Editing an antibody against an HMA domain

The surface that this antibody covered ran along a helix of the target, around a loop and onto the neighboring strand. It offered an aromatic patch at one end, a cluster of positive charges along the helix, and acidic side chains and exposed backbone beyond. The target was an HMA domain-containing protein from Pseudomonadota, possibly just one domain of it, and the binder was an antibody Fv.

Target sequence: MATAAPADGSTYRLEVAGLACPFCAYGIEKRLNRIEGVERLETHIKEGAVVVAMKEGATLDEATAKRAVEEAGFTLNGFERESSGGSE

Starting antibody: VH: QVQLVQSGAEVKKPGASVKVSCKASGYTSKYYNIHWVRQAPGQRLEWMGWIRFGDGSTRYSQKFQDRVTITRDTSTTTAYMELSSLRSEDTAVYYCALEYTGGDLGTTSIWGQGTMVTVSS VL: DIVMTQSPDSLAVSLGERATINCKSSQSLLDSSSNLNDLAWYQQKPGQPPNLLIYWASRRASGVPDRFSGSGSGTDFTLTISSLQAEDVAVYYCHQDYKFPFTFGGGTKVEIK

Predicted structure:
Amino acid sequence: MATAAPADGSTYRLEVAGLACPFCAYGIEKRLNRIEGVERLETHIKEGAVVVAMKEGATLDEATAKRAVEEAGFTLNGFERESSGGSE
Amino acid sequence: QVQLVQSGAEVKKPGASVKVSCKASGYTSKYYNIHWVRQAPGQRLEWMGWIRFGDGSTRYSQKFQDRVTITRDTSTTTAYMELSSLRSEDTAVYYCALEYTGGDLGTTSIWGQGTMVTVSS
Amino acid sequence: DIVMTQSPDSLAVSLGERATINCKSSQSLLDSSSNLNDLAWYQQKPGQPPNLLIYWASRRASGVPDRFSGSGSGTDFTLTISSLQAEDVAVYYCHQDYKFPFTFGGGTKVEIK
């Protein structure tokens, strides 16, 4: 089994109002991807949420997330750090 | 490493349909898009549509909207593109391409080997 | 649809010389909020799928040699190969993913003079 990538990055759950149109998610994903340090996005259309995984040593602040979501035409209704990649 | 492996070449008559498969291996996350792009001999690449692999939603180029169907099977990590009412001008190599939803790679970066579809009477 | 126009259609360059390929879009590809352009360059060799060289107009994809560089913004973009190598003989395409449907340029065939 190949070694897994280091999991020290932080992960954030963004609750996004209006994220009900699947093709509209492209715009928000594109803008979130442009944030420095973003490693992976998981878009949960049914839940209206985007999970943002950051590269090792990087964090995401709520103001930056809010700006990206609003520039994509949506509203950020929740912002929660879920876990660090380095959990035991 | 993620690889995309497509089904083999097809020869079809006008009016028939073709269904091309594109299996992703190596990367198990469902958070990516699969694009379908074709290239007629000596012509430019032409985007046909995409599917969001995680939820199965699709977007099609208006040119192909009434003839193309893109689907996926999450259990086999395979996307499919079906083109109906084939014409001779649909003769082309059909590619699938994977776009991760994240990281520095905001454009399509992984391509299948291509599937030649020949439509001749 | 955003029309992508490449020039020249073909280009013959001596080994070690500079190759310059231009791409013009019918609409701006600049996202003003990020100041990034949704423009990519692909290399395609005979019998092979396209291979990504440059994204966001100027960012080199992983594993792409330093001799490849991209520049430009808005509607005018350039791919430069600073010192052409034998393995660079290919067709080069620009591509936009700014607006659906995503579109490609007509291609520029690069050959050894």
């Amino acid at each position: 089994m190949a070694t897994a990538a280091p999991a020290d990055g932080s992960t954030y759950r963004l609750e996004v109002a209006g994220l009900a149109c699947p093709f509209c998610a492209y715009g928000i994903e594109k803008r979130l991807n442009r944030i420095e340090g973003v490693e992976r996005l998981e878009t949960h259309i049914k839940e209206g949420a985007v999970v943002v995984a950051m590269k090792e040593g990087a964090t995401l602040d709520e103001a930056t997330a809010k700006r990206a979501v609003e520039e994509a035409g949506f509203t950020l209704n929740g912002f929660e750090r879920e876990s660090s990649g380095g959990s035991e | 490493q993620v690889q995309l492996v497509q089904s083999g070449a097809e020869v079809k008559k006008p009016g028939a349909s073709v269904k091309v498969s594109c299996k992703a291996s190596g990367y198990t996350s469902k958070y990516y898009n699969i694009h379908w792009v074709r290239q007629a001999p000596g012509q430019r690449l032409e985007w046909m549509g995409w599917i969001r692999f995680g939820d199965g939603s699709t977007r099609y180029s208006q040119k192909f909207q009434d003839r193309v169907t893109i689907t996926r099977d999450t259990s086999t990590t395979t996307a499919y593109m079906e083109l109906s009412s084939l014409r001779s001008e649909d003769t082309a190599v059909y590619y699938c391409a994977l776009e991760y939803t994240g990281g520095d790679l905001g454009t399509t970066s992984i391509w299948g080997q291509g599937t030649m579809v020949t439509v001749s009477s | 649809d955003i029309v992508m126009t490449q020039s020249p259609d073909s280009l013959a360059v001596s080994l070690g010389e500079r190759a310059t390929i231009n791409c013009k879009s019918s609409q701006s590809l600049l996202d003003s909020s990020s100041n990034l352009n949704d423009l990519a360059w692909y290399q395609q060799k005979p019998g092979q799928p396209p291979n990504l060289l440059i994204y966001w107009a100027s960012r080199r994809a992983s594993g792409v040699p330093d001799r490849f560089s991209g520049s430009g913004s808005g509607t005018d973009f350039t791919l430069t190969i600073s010192s052409l190598q034998a393995e660079d003989v290919a067709v080069y395409y620009c591509h936009q993913d700014y607006k659906f449907p995503f579109t490609f340029g007509g291609g520029t065939k690069v050959e050894i003079k």

Every structure here was predicted, and every statement about binding was inferred from those predictions, with nothing measured. Numbering is sequential along each chain, and antibody residues are marked heavy or light.

At the start, heavy W50, light F100 and light F102 surrounded target Y26. Light-chain aspartates faced target K30, R31 and R34, while the heavy CDR-H3 loop reached across to the strand. Each variant was built on the best design so far and compared with it.

The first variant combined heavy D104Q with light L36P, and it ranked about the same as the start. Heavy D104 had formed a salt bridge with target K55, whereas the neutral glutamine only grazed target E39. Proline rested against target R34 as leucine had. Elsewhere, light W56 gained contact with target N33, while heavy W50 lost target Y26 and light S33 lost target E71. The salt bridge seemed dispensable, but the starting design stayed.

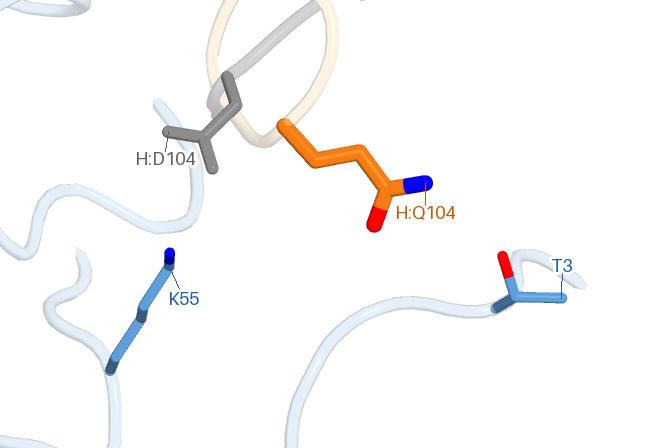
Heavy D104Q is shown with target T3 and K55, with the old side chain gray, the new one orange and target residues blue, as in all close-ups. Throughout, dashed lines are the polar contacts of just the one model drawn; a bond that most other predictions lack is treated as absent in the text.

Pairing heavy G103Y with light L36P was predicted to improve binding. The glycine had hydrogen-bonded through its backbone to target N33 and E39. Tyrosine instead lay against target R34, I35 and E36, with a backbone bond to V38, and heavy G102 took up the bond to N33. The light-chain proline now hardly reached target R34. Since that proline had brought no gain in the previous pairing, the tyrosine's broader contact was the likelier cause. Both edits were carried forward.

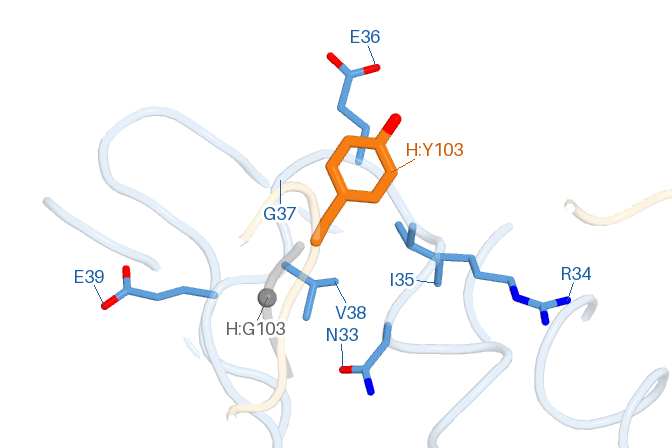
Heavy G103Y is shown beside the target stretch from N33 to E39.

Next came heavy S29F, heavy S57A and light F100L, which together ranked far lower. Heavy S29 had only brushed target R40, heavy S57 had touched target P22, and light F100 had leaned on target Y26. The model could not place this variant confidently, so its new contacts were unknown. Losing an aromatic partner for Y26 was one possible cost.

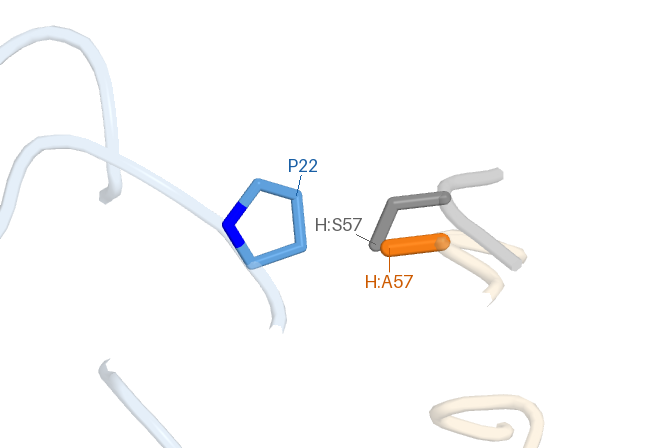
Heavy S57A is shown with target P22.

With light S33V and light F102Y, the antibody was far less likely to bind, by the model. The serine had hydrogen-bonded to target E71, which a valine side chain cannot do. The tyrosine added a hydroxyl to a ring that had sat against target Y26. No reliable pose emerged to show which change mattered.

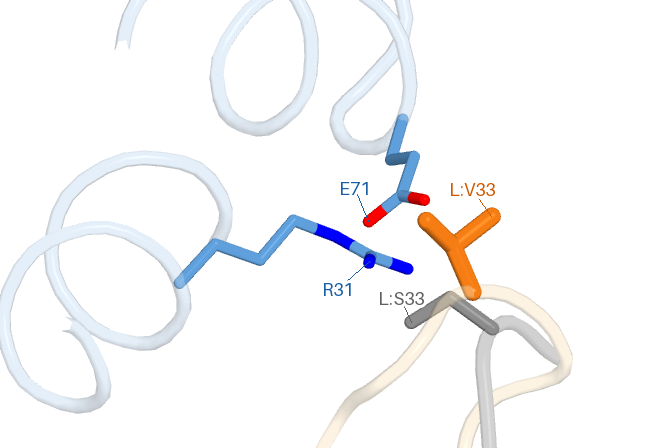
Light S33V, overlaid on the earlier pose, is shown with target R31 and E71.

Heavy G102Y, light S33N and light D97A were predicted to impair binding severely. Heavy G102 had made a backbone bond to target N33, light S33 had bonded to target E71, and light D97 had backbone hydrogen bonding with target Y26 and K30. The new arrangement was uncertain, but a large ring may have been hard to fit where glycine had approached so closely.

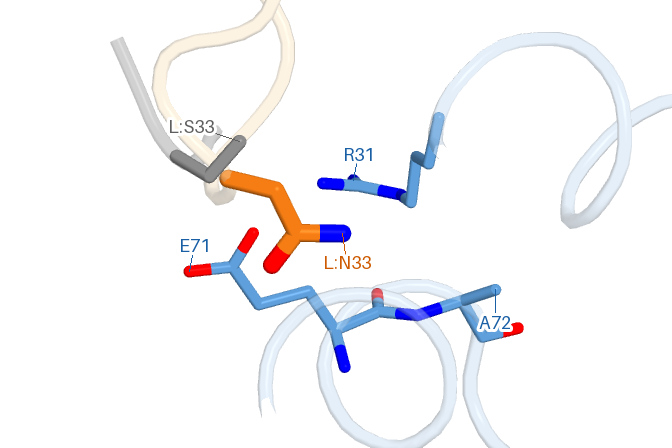
Light S33N, overlaid on the earlier pose, is shown with target R31, E71 and A72.

A variant carrying heavy S57K and heavy G102N also ranked far lower, without a dependable pose. Lysine put a long, charged chain where a small serine had met target P22. Asparagine replaced the glycine bonded to target N33. Glycine allows backbone shapes that other residues resist, so even this modest side chain may have disturbed the loop.

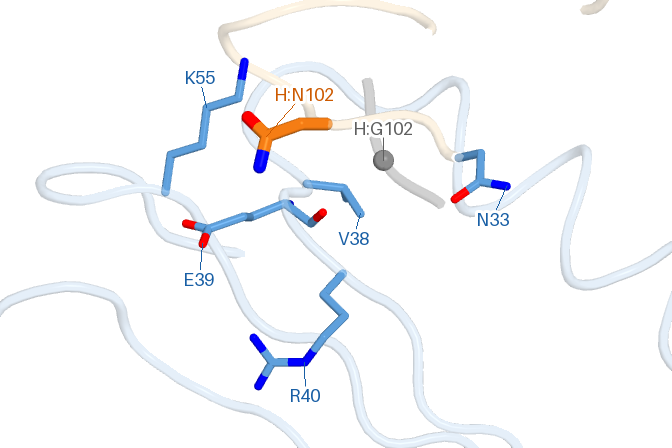
Heavy G102N, overlaid on the earlier pose, is shown with target N33, V38, E39, R40 and K55.

The combination of heavy Y31F, heavy Y103Q and light D38Y was predicted to bind much more weakly. It took the hydroxyl from the ring touching target E42 and removed the ring lying along target R34 to E36. It also eliminated the charge through which light D38 had paired with target K30 and R34. That looked costly, although the unresolved pose left the blame shared.

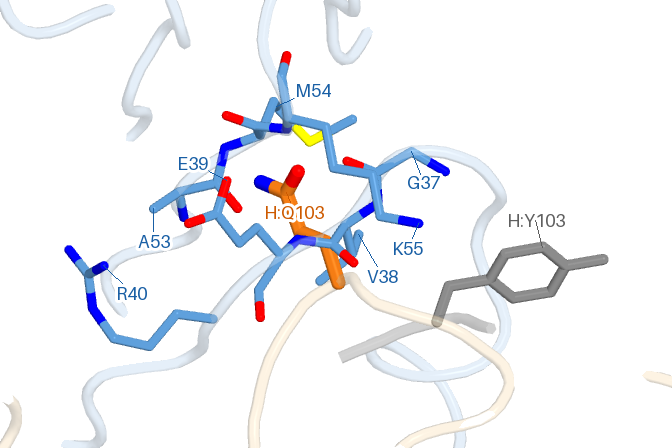
Heavy Y103Q, overlaid on the earlier pose, is shown with target G37 to R40 and A53 to K55.

Three CDR-H3 edits, heavy T101H, D104Q and L105I, were predicted to boost binding. Threonine had touched target L41 and bonded to its backbone, while histidine settled against target E29, a reasonable neighbor for a polar ring. Heavy D104 had by now been only faintly in touch with target K55, and neither heavy Q104 nor I105 held a steady contact. Heavy G102 lost its bond to target N33, and heavy Y103 left target R34 and I35. These contacts did not readily explain the gain, but all three edits entered the best design so far.

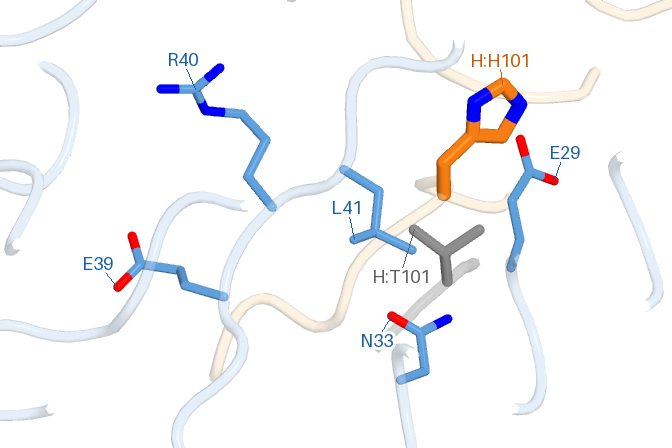
Heavy T101H is shown with target E29, N33, E39, R40 and L41.

Heavy S57G, light D31I and light F100L sent the ranking sharply down. Light D31 had formed salt bridges with target R31 and R34, and isoleucine offered those arginines no charge. The other edits trimmed the side chains meeting target P22 and Y26. With no trustworthy pose, the lost charge pairing remained just one plausible explanation.

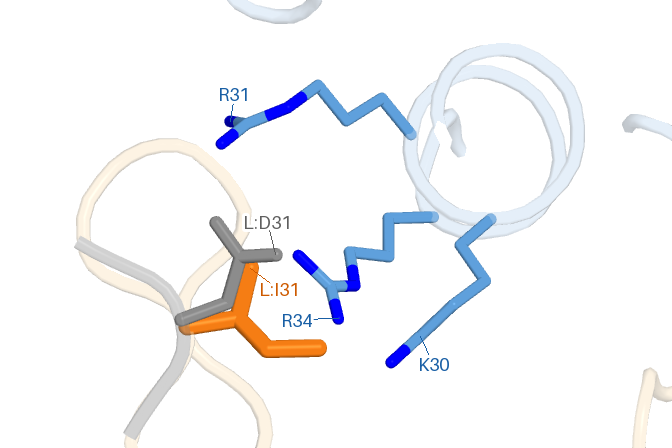
Light D31I, overlaid on the earlier pose, is shown with target K30, R31 and R34.

For heavy Y27L with heavy R52W, the prediction was greatly diminished binding, and the complex was poorly defined. Heavy Y27 had scarcely met target T3, but heavy R52 had lain against target P22 and formed a salt bridge with target E29. Tryptophan could supply bulk there, but no positive charge.

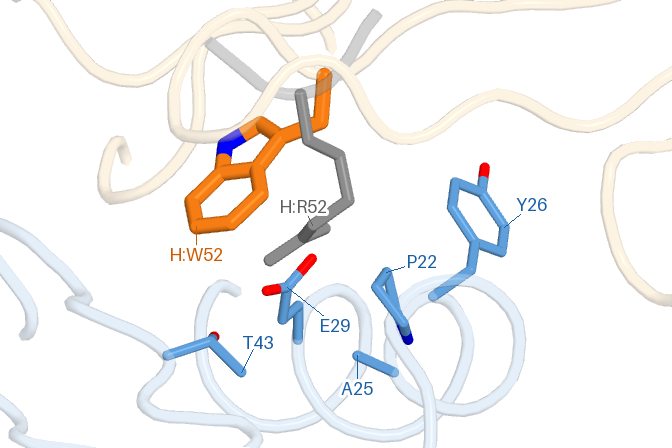
Heavy R52W is shown with target P22, A25, Y26, E29 and T43.

Heavy S57T and light D31N together ranked far lower. Threonine added only a methyl group beside target P22, and asparagine kept roughly the aspartate's shape beside target R31 and R34. Yet the model found no convincing placement. Both replacements of light D31 had removed its charge, suggesting that it mattered, though both had come with an edit at heavy S57.

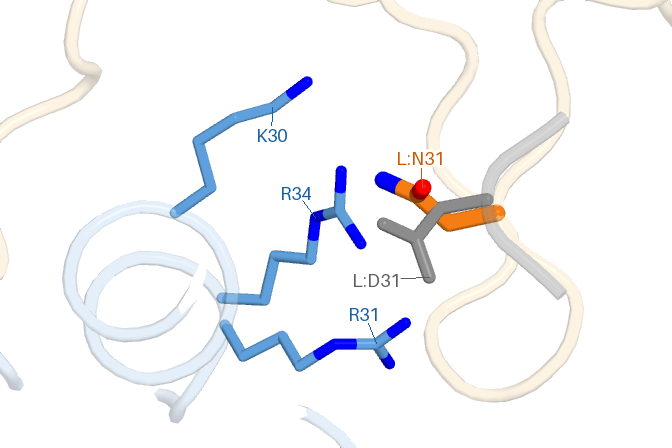
Light D31N, overlaid on the earlier pose, is shown with target K30, R31 and R34.

The model judged heavy Y27D, heavy R52F and light S33N much less likely to bind. Light S33 had been bonding to target R31 and touching target E71, while heavy Y27 was peripheral. As with tryptophan, phenylalanine at heavy 52 could not keep the salt bridge to target E29. That shared loss was a reasonable suspect, though the pose was again uncertain.

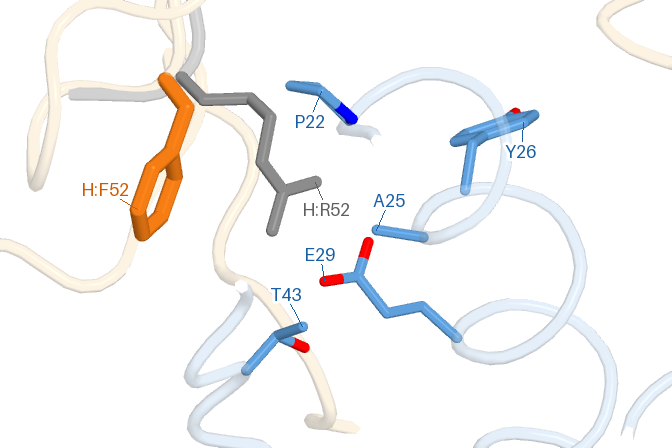
Heavy R52F is shown with target P22, A25, Y26, E29 and T43.

Introducing heavy H101D and light S33D was predicted to impair binding greatly. The histidine had rested against target E29, and the serine had sat by target R31 and E71. Each aspartate therefore brought negative charge near a glutamate. Repulsion was conceivable at either site, but there was no firm pose to confirm it.

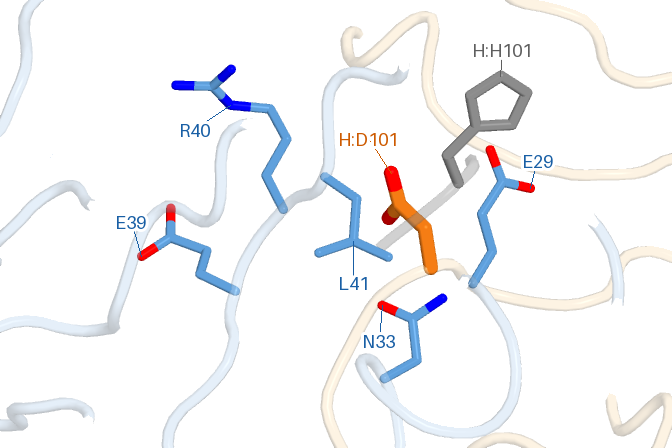
Heavy H101D is shown with target E29, N33, E39, R40 and L41.

The variant with heavy Y103R and light S33D was predicted to bind far more tightly. The tyrosine had by then retained only glancing contact with target N33 and E39. Arginine lay along E39, formed a salt bridge with it, and made backbone hydrogen bonds to both residues. Heavy H101 gained contact and a backbone bond with target L41, and heavy Q104 reached target E36.

Light D33, meanwhile, lost the serine's bond to target R31 and only skimmed target E71. The arginine thus seemed the likelier source of the gain, and the previous loss more likely reflected heavy H101D, though neither was tested alone. Both heavy R103 and light D33 were kept.

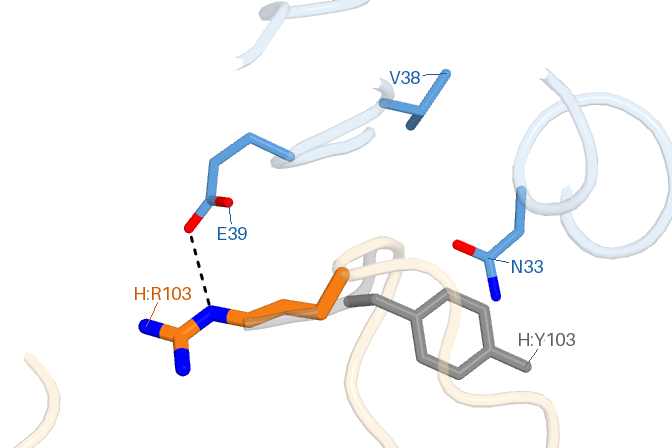
Heavy Y103R is shown with target N33, V38 and E39.

Heavy G102N with heavy Q104F ranked far below that design and gave no credible pose. The glycine had been skirting target N33 and V38 through L41, perhaps with little room to spare. The glutamine had come to hydrogen-bond with the backbone of target I35 and G37, which a phenylalanine side chain cannot do.

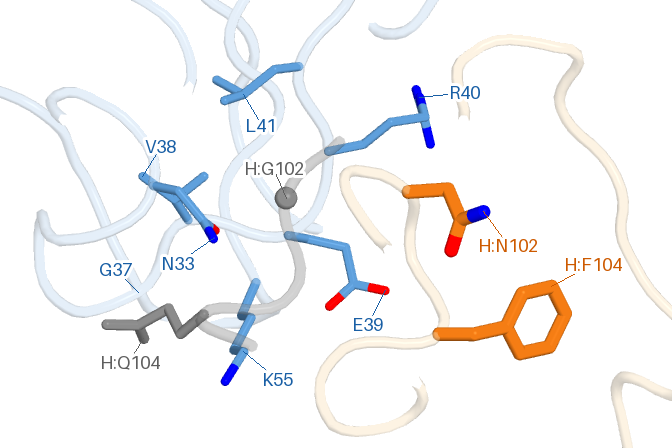
Heavy Q104F and G102N, overlaid on the earlier pose, are shown with target N33, G37 to L41 and K55.

Heavy Y31K and light F102I were predicted to diminish binding steeply. These edits removed the rings lying against target E42 and Y26, respectively. Lysine might have paired with the glutamate, but no settled pose supported that idea. Flat aromatic surface may have suited one or both sites better.

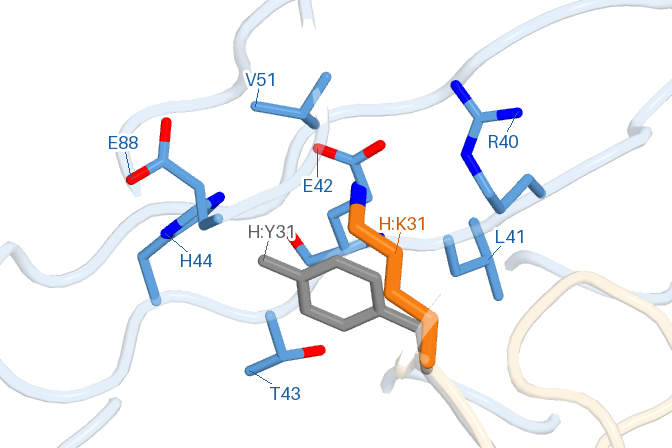
Heavy Y31K, overlaid on the earlier pose, is shown with target R40 to H44, V51 and E88.

The best design overall was the variant that introduced heavy Y103R and light S33D. It ranked far higher than the start and had a confidently predicted interface. Relative to the starting antibody, it carried heavy T101H, G103R, D104Q and L105I, with light S33D and L36P.

Final antibody: VH: QVQLVQSGAEVKKPGASVKVSCKASGYTSKYYNIHWVRQAPGQRLEWMGWIRFGDGSTRYSQKFQDRVTITRDTSTTTAYMELSSLRSEDTAVYYCALEYHGRQIGTTSIWGQGTMVTVSS VL: DIVMTQSPDSLAVSLGERATINCKSSQSLLDSDSNPNDLAWYQQKPGQPPNLLIYWASRRASGVPDRFSGSGSGTDFTLTISSLQAEDVAVYYCHQDYKFPFTFGGGTKVEIK

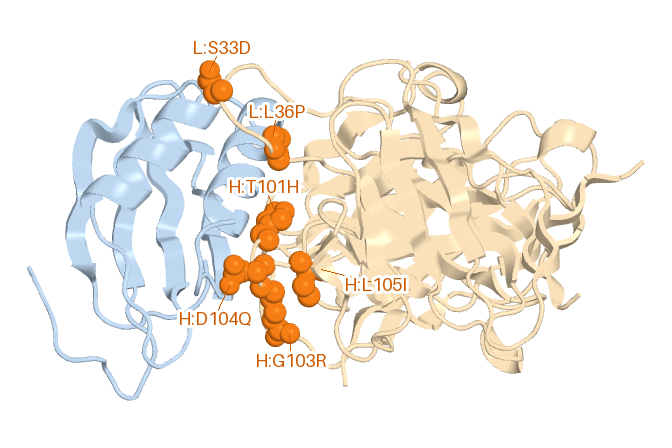
The final complex is shown with the target pale blue, the antibody pale orange and the side chains that differ from the start as orange spheres.

So what did this target want? Because edits always came in groups, the lessons for single positions remained inferences. Along the helix, the predictions favored aromatic rings around target Y26, from heavy W50, light F100 and light F102, and a small serine at heavy 57 beside target P22. They favored complementary charges too, with light D31 and D38 facing target K30, R31 and R34, and heavy R52 facing target E29.

At the loop and strand, they favored heavy H101 against target E29 and L41, glycine at heavy 102, arginine at heavy 103 paired with target E39, and glutamine at heavy 104 bonding to the loop's backbone. Heavy Y31 supplied a ring against target E42. The predictions argued against removing those paired charges, replacing the rings at Y26, enlarging heavy G102, or placing an acid at heavy 101 next to target E29.